# Side-chain substitutions in a minibinder against ribosomal protein bS20

The target was small ribosomal subunit protein bS20 from Candidatus Peregrinibacteria.

Target sequence: MPITSSATKAMRQAAVRRVRRQPVKTTMKTMIRKITLAAKEGKAAEVQKLLPLAYKAIDMAAKKNLIHWKNAARKKAGVAKLAVVKK

Starting binder sequence: SIEDYAEYLIEIVEDEVEDLEYQIESGRPAKEIRKQIKFVRIIIVGLAIYLRRVMRMYGSSERLEKILKRLRKARRKYERLKRRFERLQQ

This is the structural model for those sequences.
């Protein structure tokens, strides 16, 4: 890794924590990315199919104490906004 | 590739900023929050230095510019969280 030795150590420690913490958090981030991309590409039917999966993933992250419930509420509102149908 | 590795590193930075946010919002002990603040600073600075070197050595690309934009955004969020925490300590 071509960064400083302290930054290298810190990144390695963070990578270990990311692996240990992460199936639930990664699932949430993946679902948010998928629904966001589908909305950008104008795939309204895909957005509608993904919305409940994104909600489930966000709620699970809050249940597992990976994000605060207020943060979860903001994320759900954000993805719900993507599901608003436009011409 | 260099862009794949940089992508991996920015995701780590973003995750650790989000963990700082969780610690502050959930009221973790101040000592733990201060430790995370210092930790996140180290990886933000480290990634900034790495990106500057890579872009100088190999030139910029659309992917590297987007990663740099994400790093700047993560830094701004980190600074807001740090200020929020410091206000809570007063």
């Amino acid at each position: 890794m071509p960064i400083t030795s302290s930054a290298t150590k810190a990144m390695r420690q963070a990578a270990v924590r990311r692996v240990r913490r992460q199936p639930v958090k990664t699932t949430m981030k993946t679902m948010i990315r998928k629904i966001t991309l589908a909305a950008k590409e104008g795939k309204a039917a895909e957005v509608q199919k993904l919305l409940p999966l994104a909600y489930k993933a966000i709620d699970m992250a809050a249940k597992k104490n990976l994000i605060h419930w207020k943060n979860a509420a903001r994320k759900k509102a954000g993805v719900a906004k993507l599901a608003v149908v436009k011409k | 590739s260099i862009e794949d590795y940089a992508e991996y590193l920015i995701e780590i930075v973003e995750d650790e900023v989000e963990d700082l946010e969780y610690q502050i919002e959930s009221g973790r002990p101040a000592k733990e929050i201060r430790k995370q603040i210092k930790f996140v600073r180290i990886i933000i600075v480290g990634l900034a230095i790495y990106l500057r070197r890579v872009m100088r050595m190999y030139g910029s690309s659309e992917r590297l510019e987007k990663i740099l934009k994400r790093l700047r955004k993560a830094r701004r969020k980190y600074e807001r969280l740090k200020r929020r925490f410091e206000r809570l300590q007063q």

Every structure and effect reported here rests on a model's prediction of the interface, not on measurement.

## 1. I42H

In the starting design, the first template, I42 of helix 2 rested against target A7. The predicted verdict on I42H was detrimental. The variant could not be placed reliably, perhaps because a polar imidazole suited alanine's methyl group poorly.

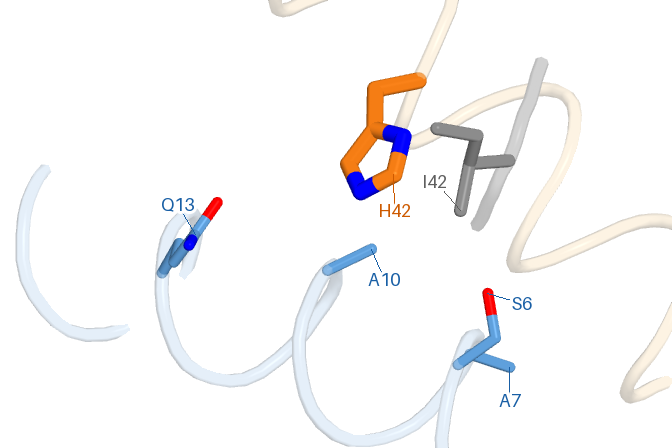
I42H beside target S6, A7, A10 and Q13, with the old side chain gray, the new orange and target residues blue. Only one of the repeated predictions is pictured each time, with dashes for its possible hydrogen bonds; the discussion ignores those that don't recur across predictions.

## 2. D19V

D19, in binder helix 1, formed a salt bridge with target R21. Predicted binding with D19V improved, and this variant became the template. Valine lay against target R17 and R21, although binder D15 lost salt bridges. Arginine's long hydrocarbon stem may have made a nonpolar partner preferable here.

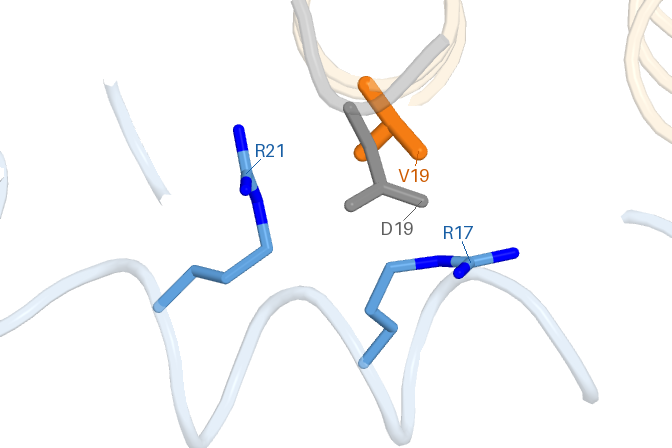
D19V with target R17 and R21.

## 3. Y22N+S26G+I43M

Binder Y22 hydrogen-bonded to target loop residue N65 and touched I67 and H68; binder S26 grazed H68, and I43 met target A10 and M11. With these substitutions, modelled binding was maintained, and the template stayed. N22 bonded to the target backbone at N65 and H68, and M43 also reached target A14, without net benefit.

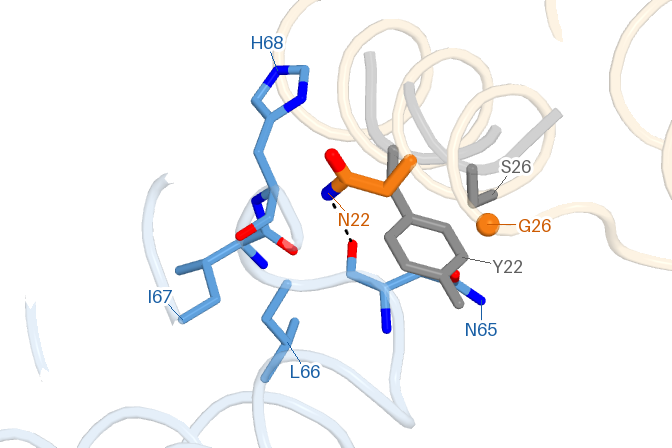
Y22N and S26G beside target N65 through H68.

## 4. F39R+I42L+I43Y

On helix 2, F39 covered target A10, Q13 and A14, I42 met A7, and I43 met A10 and M11. Of template and variant, the better predicted binder was by far the template. No dependable pose emerged. Charge and bulk probably suited this largely nonpolar patch poorly, though no single substitution could be blamed.

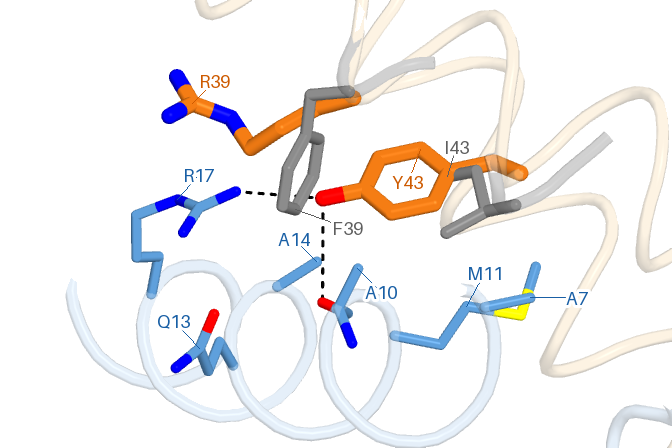
I43Y and F39R near target A10, M11, A14 and R17.

## 5. I12L+Y22N+Q23M

On helix 1, I12 touched target M11, A14 and A15, Y22 lay on the N65 loop, and Q23 had no lasting partner. The model indicated improved binding, making this the template. L12 exchanged target M11 for R18, N22 bonded to the N65 backbone, and M23 packed against N65. Since Y22N had also appeared in a neutral variant, its companions may have mattered, but neither was isolated.

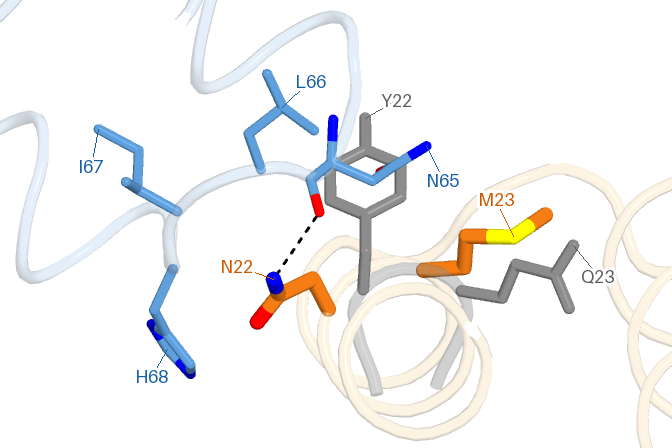
Y22N and Q23M beside target N65 through H68.

## 6. E11Q+L12Y+E18K

Binder E11 paired with target R18, L12 touched target A14, A15 and R18, and binder E18 brushed target L66. The computed verdict was strongly detrimental. Q11 and K18 held no steady contacts, while Y12 kept leucine's partners. Removing acids and adding lysine opposite a basic target may have hurt, as may tyrosine's bulk.

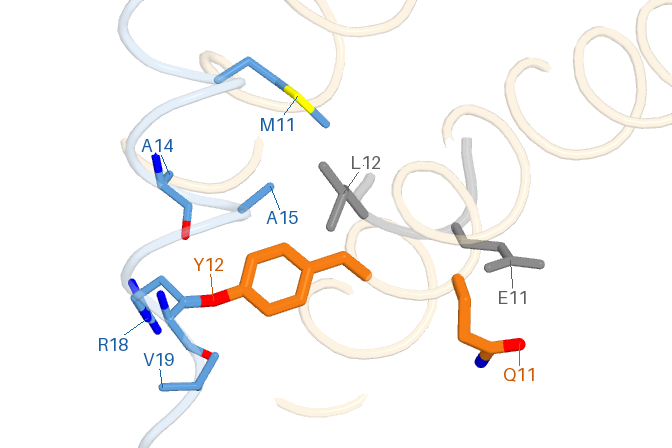
L12Y and E11Q near target A14, A15 and R18.

## 7. E11A

This substitution removed only the E11 carboxylate that bridged to target R18. Predicted binding held steady, and the template was retained. Alanine scarcely reached R18, suggesting that the bridge was dispensable and that its loss alone did not explain variant 6.

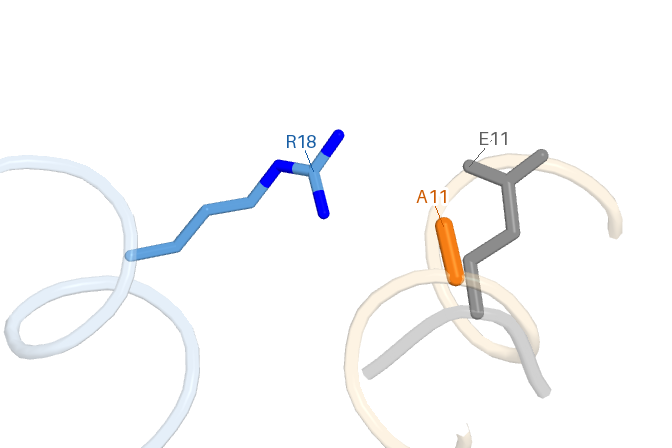
E11A with target R18.

## 8. E25A+I43M+I49Q

Binder E25 hydrogen-bonded to target H68 and W69, I43 touched target A10 and M11, and I49 skimmed target P2. With these substitutions, expected binding was enhanced, giving a new template. A25 still touched H68, M43 lay on target M11 and A14, and Q49 skimmed target T4. Binder S26 gained a hydrogen bond to target N65. Flexible methionine may have fitted well, but it had also appeared in neutral variant 3, so credit belonged to the combination.

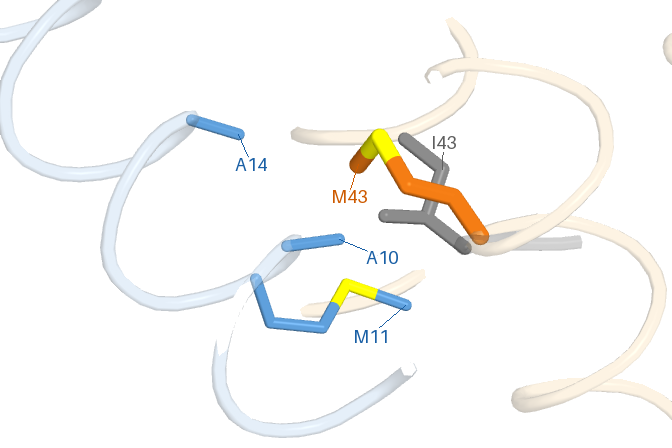
I43M with target A10, M11 and A14.

## 9. E11G

Binder E11 still formed its salt bridge with target R18. Between template and variant, neither was the better predicted binder, so E11 stayed. G11 made a backbone hydrogen bond to R18, again suggesting that this side chain was optional.

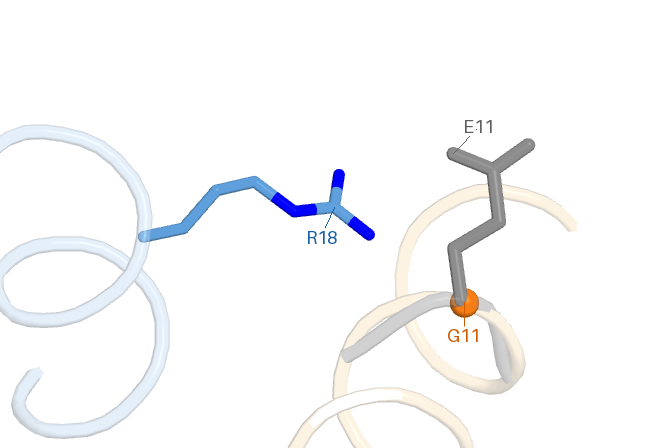
E11G with target R18.

## 10. L12I+V19R+N22F

Binder L12 touched target A14, A15 and R18, V19 grazed R21 and N65, and N22 bonded to the target loop's backbone. The model indicated severely impaired binding. I12 touched only target M11, R19 sat near target R17 and R21, and F22 met the loop without hydrogen bonds. Charge repulsion and the lost bonds were both plausible causes.

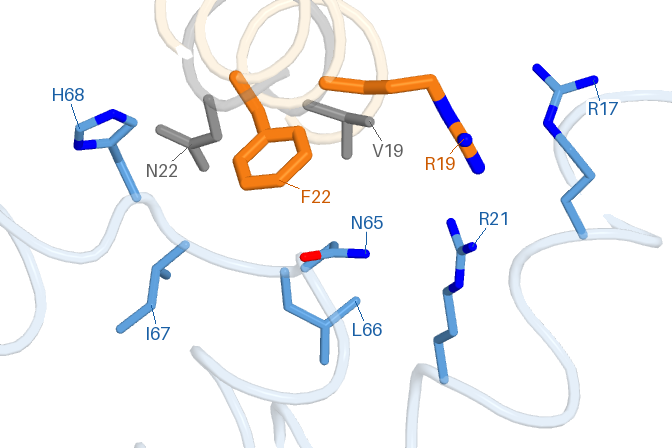
N22F and V19R near target R17, R21, N65 and H68.

## 11. Y8L+E16W+V19D

On helix 1, Y8 brushed target A15 and R18, E16 touched A14 and bridged to R17 and R21, and V19 grazed R21 and N65. The predicted verdict was heavily detrimental. The complex was too uncertain to interpret, but replacing E16's ion pairs with a bulky indole probably compounded the reversal of D19V.

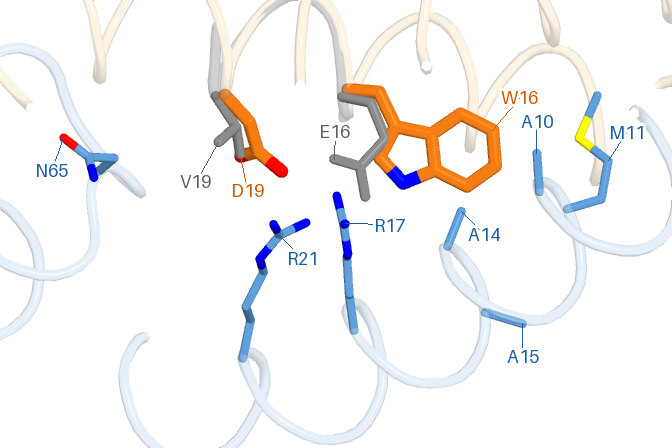
E16W and V19D, overlaid on the template's pose, near target A14, R17 and R21.

## 12. Y8D+N22T+I42V

Binder Y8 lightly touched target A15 and R18, N22 bonded to the N65 and H68 backbone, and I42 met target S6. Predicted binding worsened. D8 found no steady partner, V42 touched target S6 and A7, and T22 packed without hydrogen bonding. Threonine may have been too short to replace asparagine's amide, although its effect was not isolated.

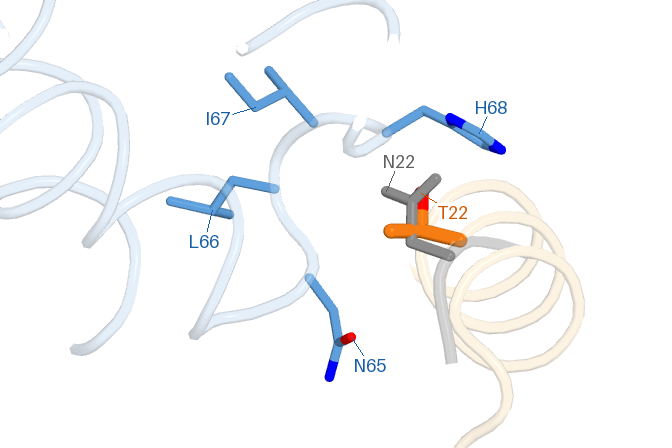
N22T beside target N65 through H68.

## 13. L9E+S26G+L81A

On helix 1, L9 touched target M11 and S26 bonded to target N65; L81, in helix 3, had no steady target contact. With these substitutions, modelled binding was enhanced, and the variant became the template. E9 still touched M11, G26 brushed target W69, and A81 remained unengaged. The contacts did not explain the gain, though added negative charge may have suited the basic target.

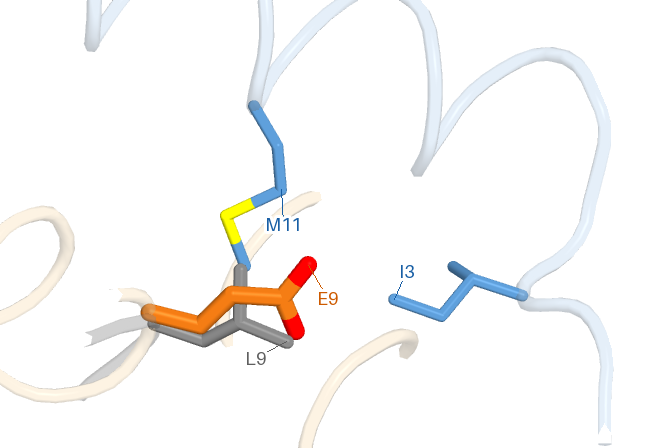
L9E with target I3 and M11.

## 14. E16Y+F39M+I42V

Binder E16 bridged to target R17 and R21, F39 covered target A10, Q13, A14 and R17, and I42 met S6 and A7. Of the two designs, the template was predicted to bind far better. The variant had no trustworthy placement, possibly because it lacked both the carboxylate and the broad ring of F39.

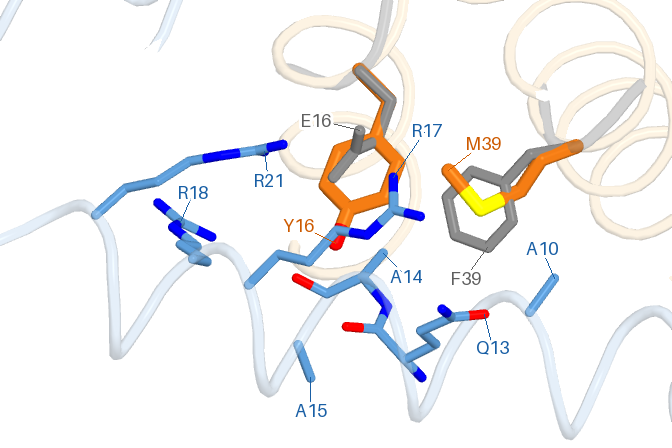
F39M and E16Y, overlaid on the template's pose, near target Q13, A14, R17 and R21.

## 15. E16Y+Q36T+R53M

Binder E16 paired with target R17 and R21; on helix 2, Q36 hydrogen-bonded to R17, while R53 lacked a steady partner. The model indicated greatly impaired binding and gave no reliable pose. Every variant lacking E16 had fared this way, implicating its salt bridges, although it was never changed alone.

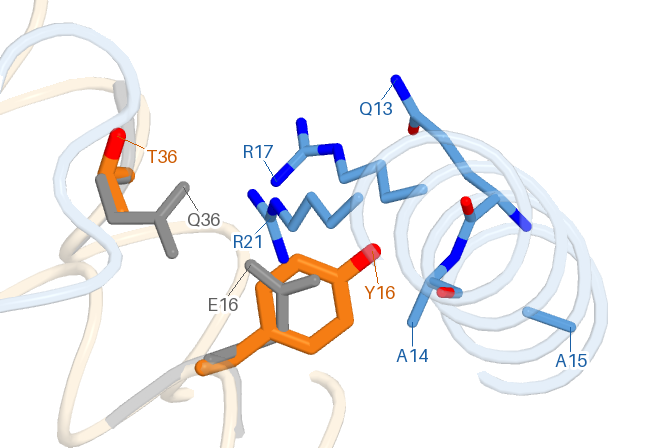
E16Y and Q36T, overlaid on the template's pose, near target R17 and R21.

## 16. N22I+M43W+M57F

Binder N22 bonded to the target loop's backbone, M43 lay on target M11 and A14, and M57 made no lasting contact. The computed verdict was sharply detrimental, with the binder's placement uncertain. Isoleucine's side chain could not hydrogen-bond, and tryptophan may have crowded position 43, like tyrosine in variant 4.

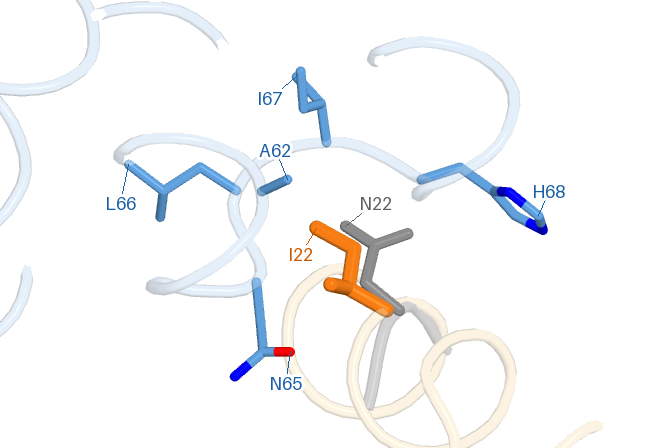
N22I, overlaid on the template's pose, near target A62 and N65 through H68.

## 17. V19T

Binder V19 rested against target R21. Predicted binding with V19T worsened, even though threonine hydrogen-bonded to R21. Because the two side chains are nearly identical in shape, this suggested, as D19V had, that nonpolar packing was worth more here than a polar bond.

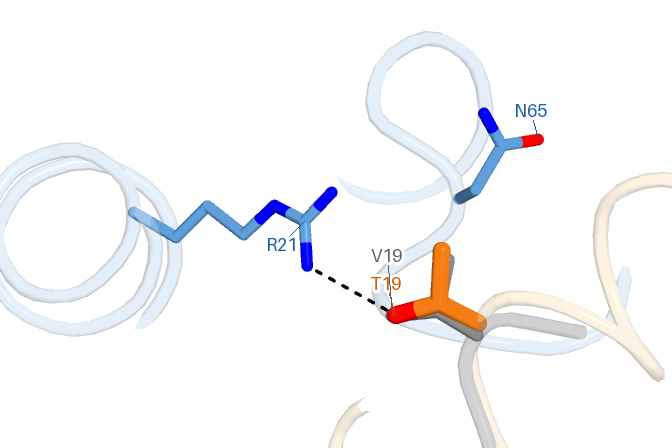
V19T with target R21 and N65.

## 18. Y50W

Y50, in helix 2, touched target M1. With Y50W applied, expected binding was maintained, and tyrosine was kept. Tryptophan added a hydrogen bond to the M1 backbone and contact with target P2, but a probably mobile terminus may have offered little reward.

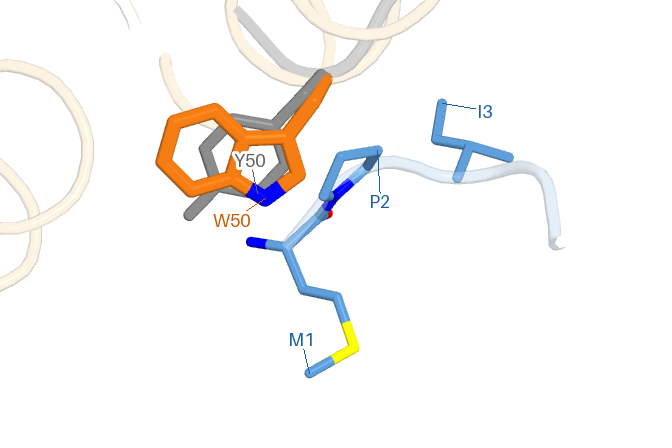
Y50W with target M1, P2 and I3.

## The resulting design and the target's preferences

The best design was variant 13, predicted to bind far better than the start, with a confidently modelled interface. It carried L9E+I12L+D19V+Y22N+Q23M+E25A+S26G+I43M+I49Q+L81A.

Final binder sequence: SIEDYAEYEIELVEDEVEVLENMIAGGRPAKEIRKQIKFVRIMIVGLAQYLRRVMRMYGSSERLEKILKRLRKARRKYERAKRRFERLQQ

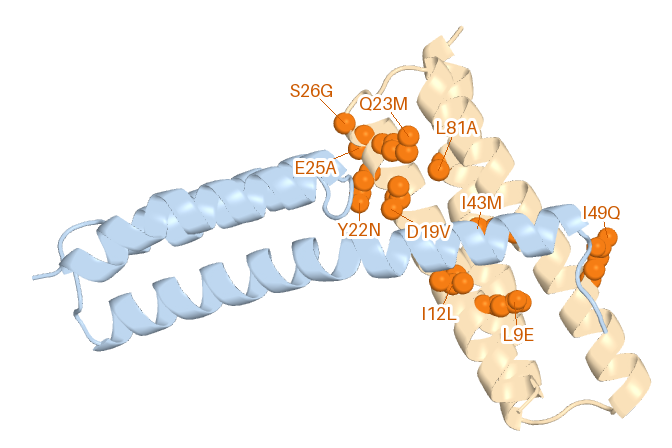
The final complex, with the target pale blue, the binder pale orange and side chains differing from the start as orange spheres.

On binder helix 1, the predictions favored glutamate at 16 to pair with target R17 and R21, and nonpolar valine beside it at 19. They also favored combinations with leucine at 12 against target A14, A15 and R18, and asparagine at 22 bonding to the loop backbone at N65 and H68, next to binder M23. On helix 2, they favored hydrophobic F39, I42 and M43 over the target's alanine-rich first helix. Position 11 tolerated small residues, and position 50 accepted tryptophan.

The predictions disfavored aspartate or threonine at 19 and histidine at 42. On the less certain evidence of combined substitutions, they also argued against aromatics at 16 or 43, losing the hydrogen bonds at 22, and adding positive charge opposite this arginine-rich surface.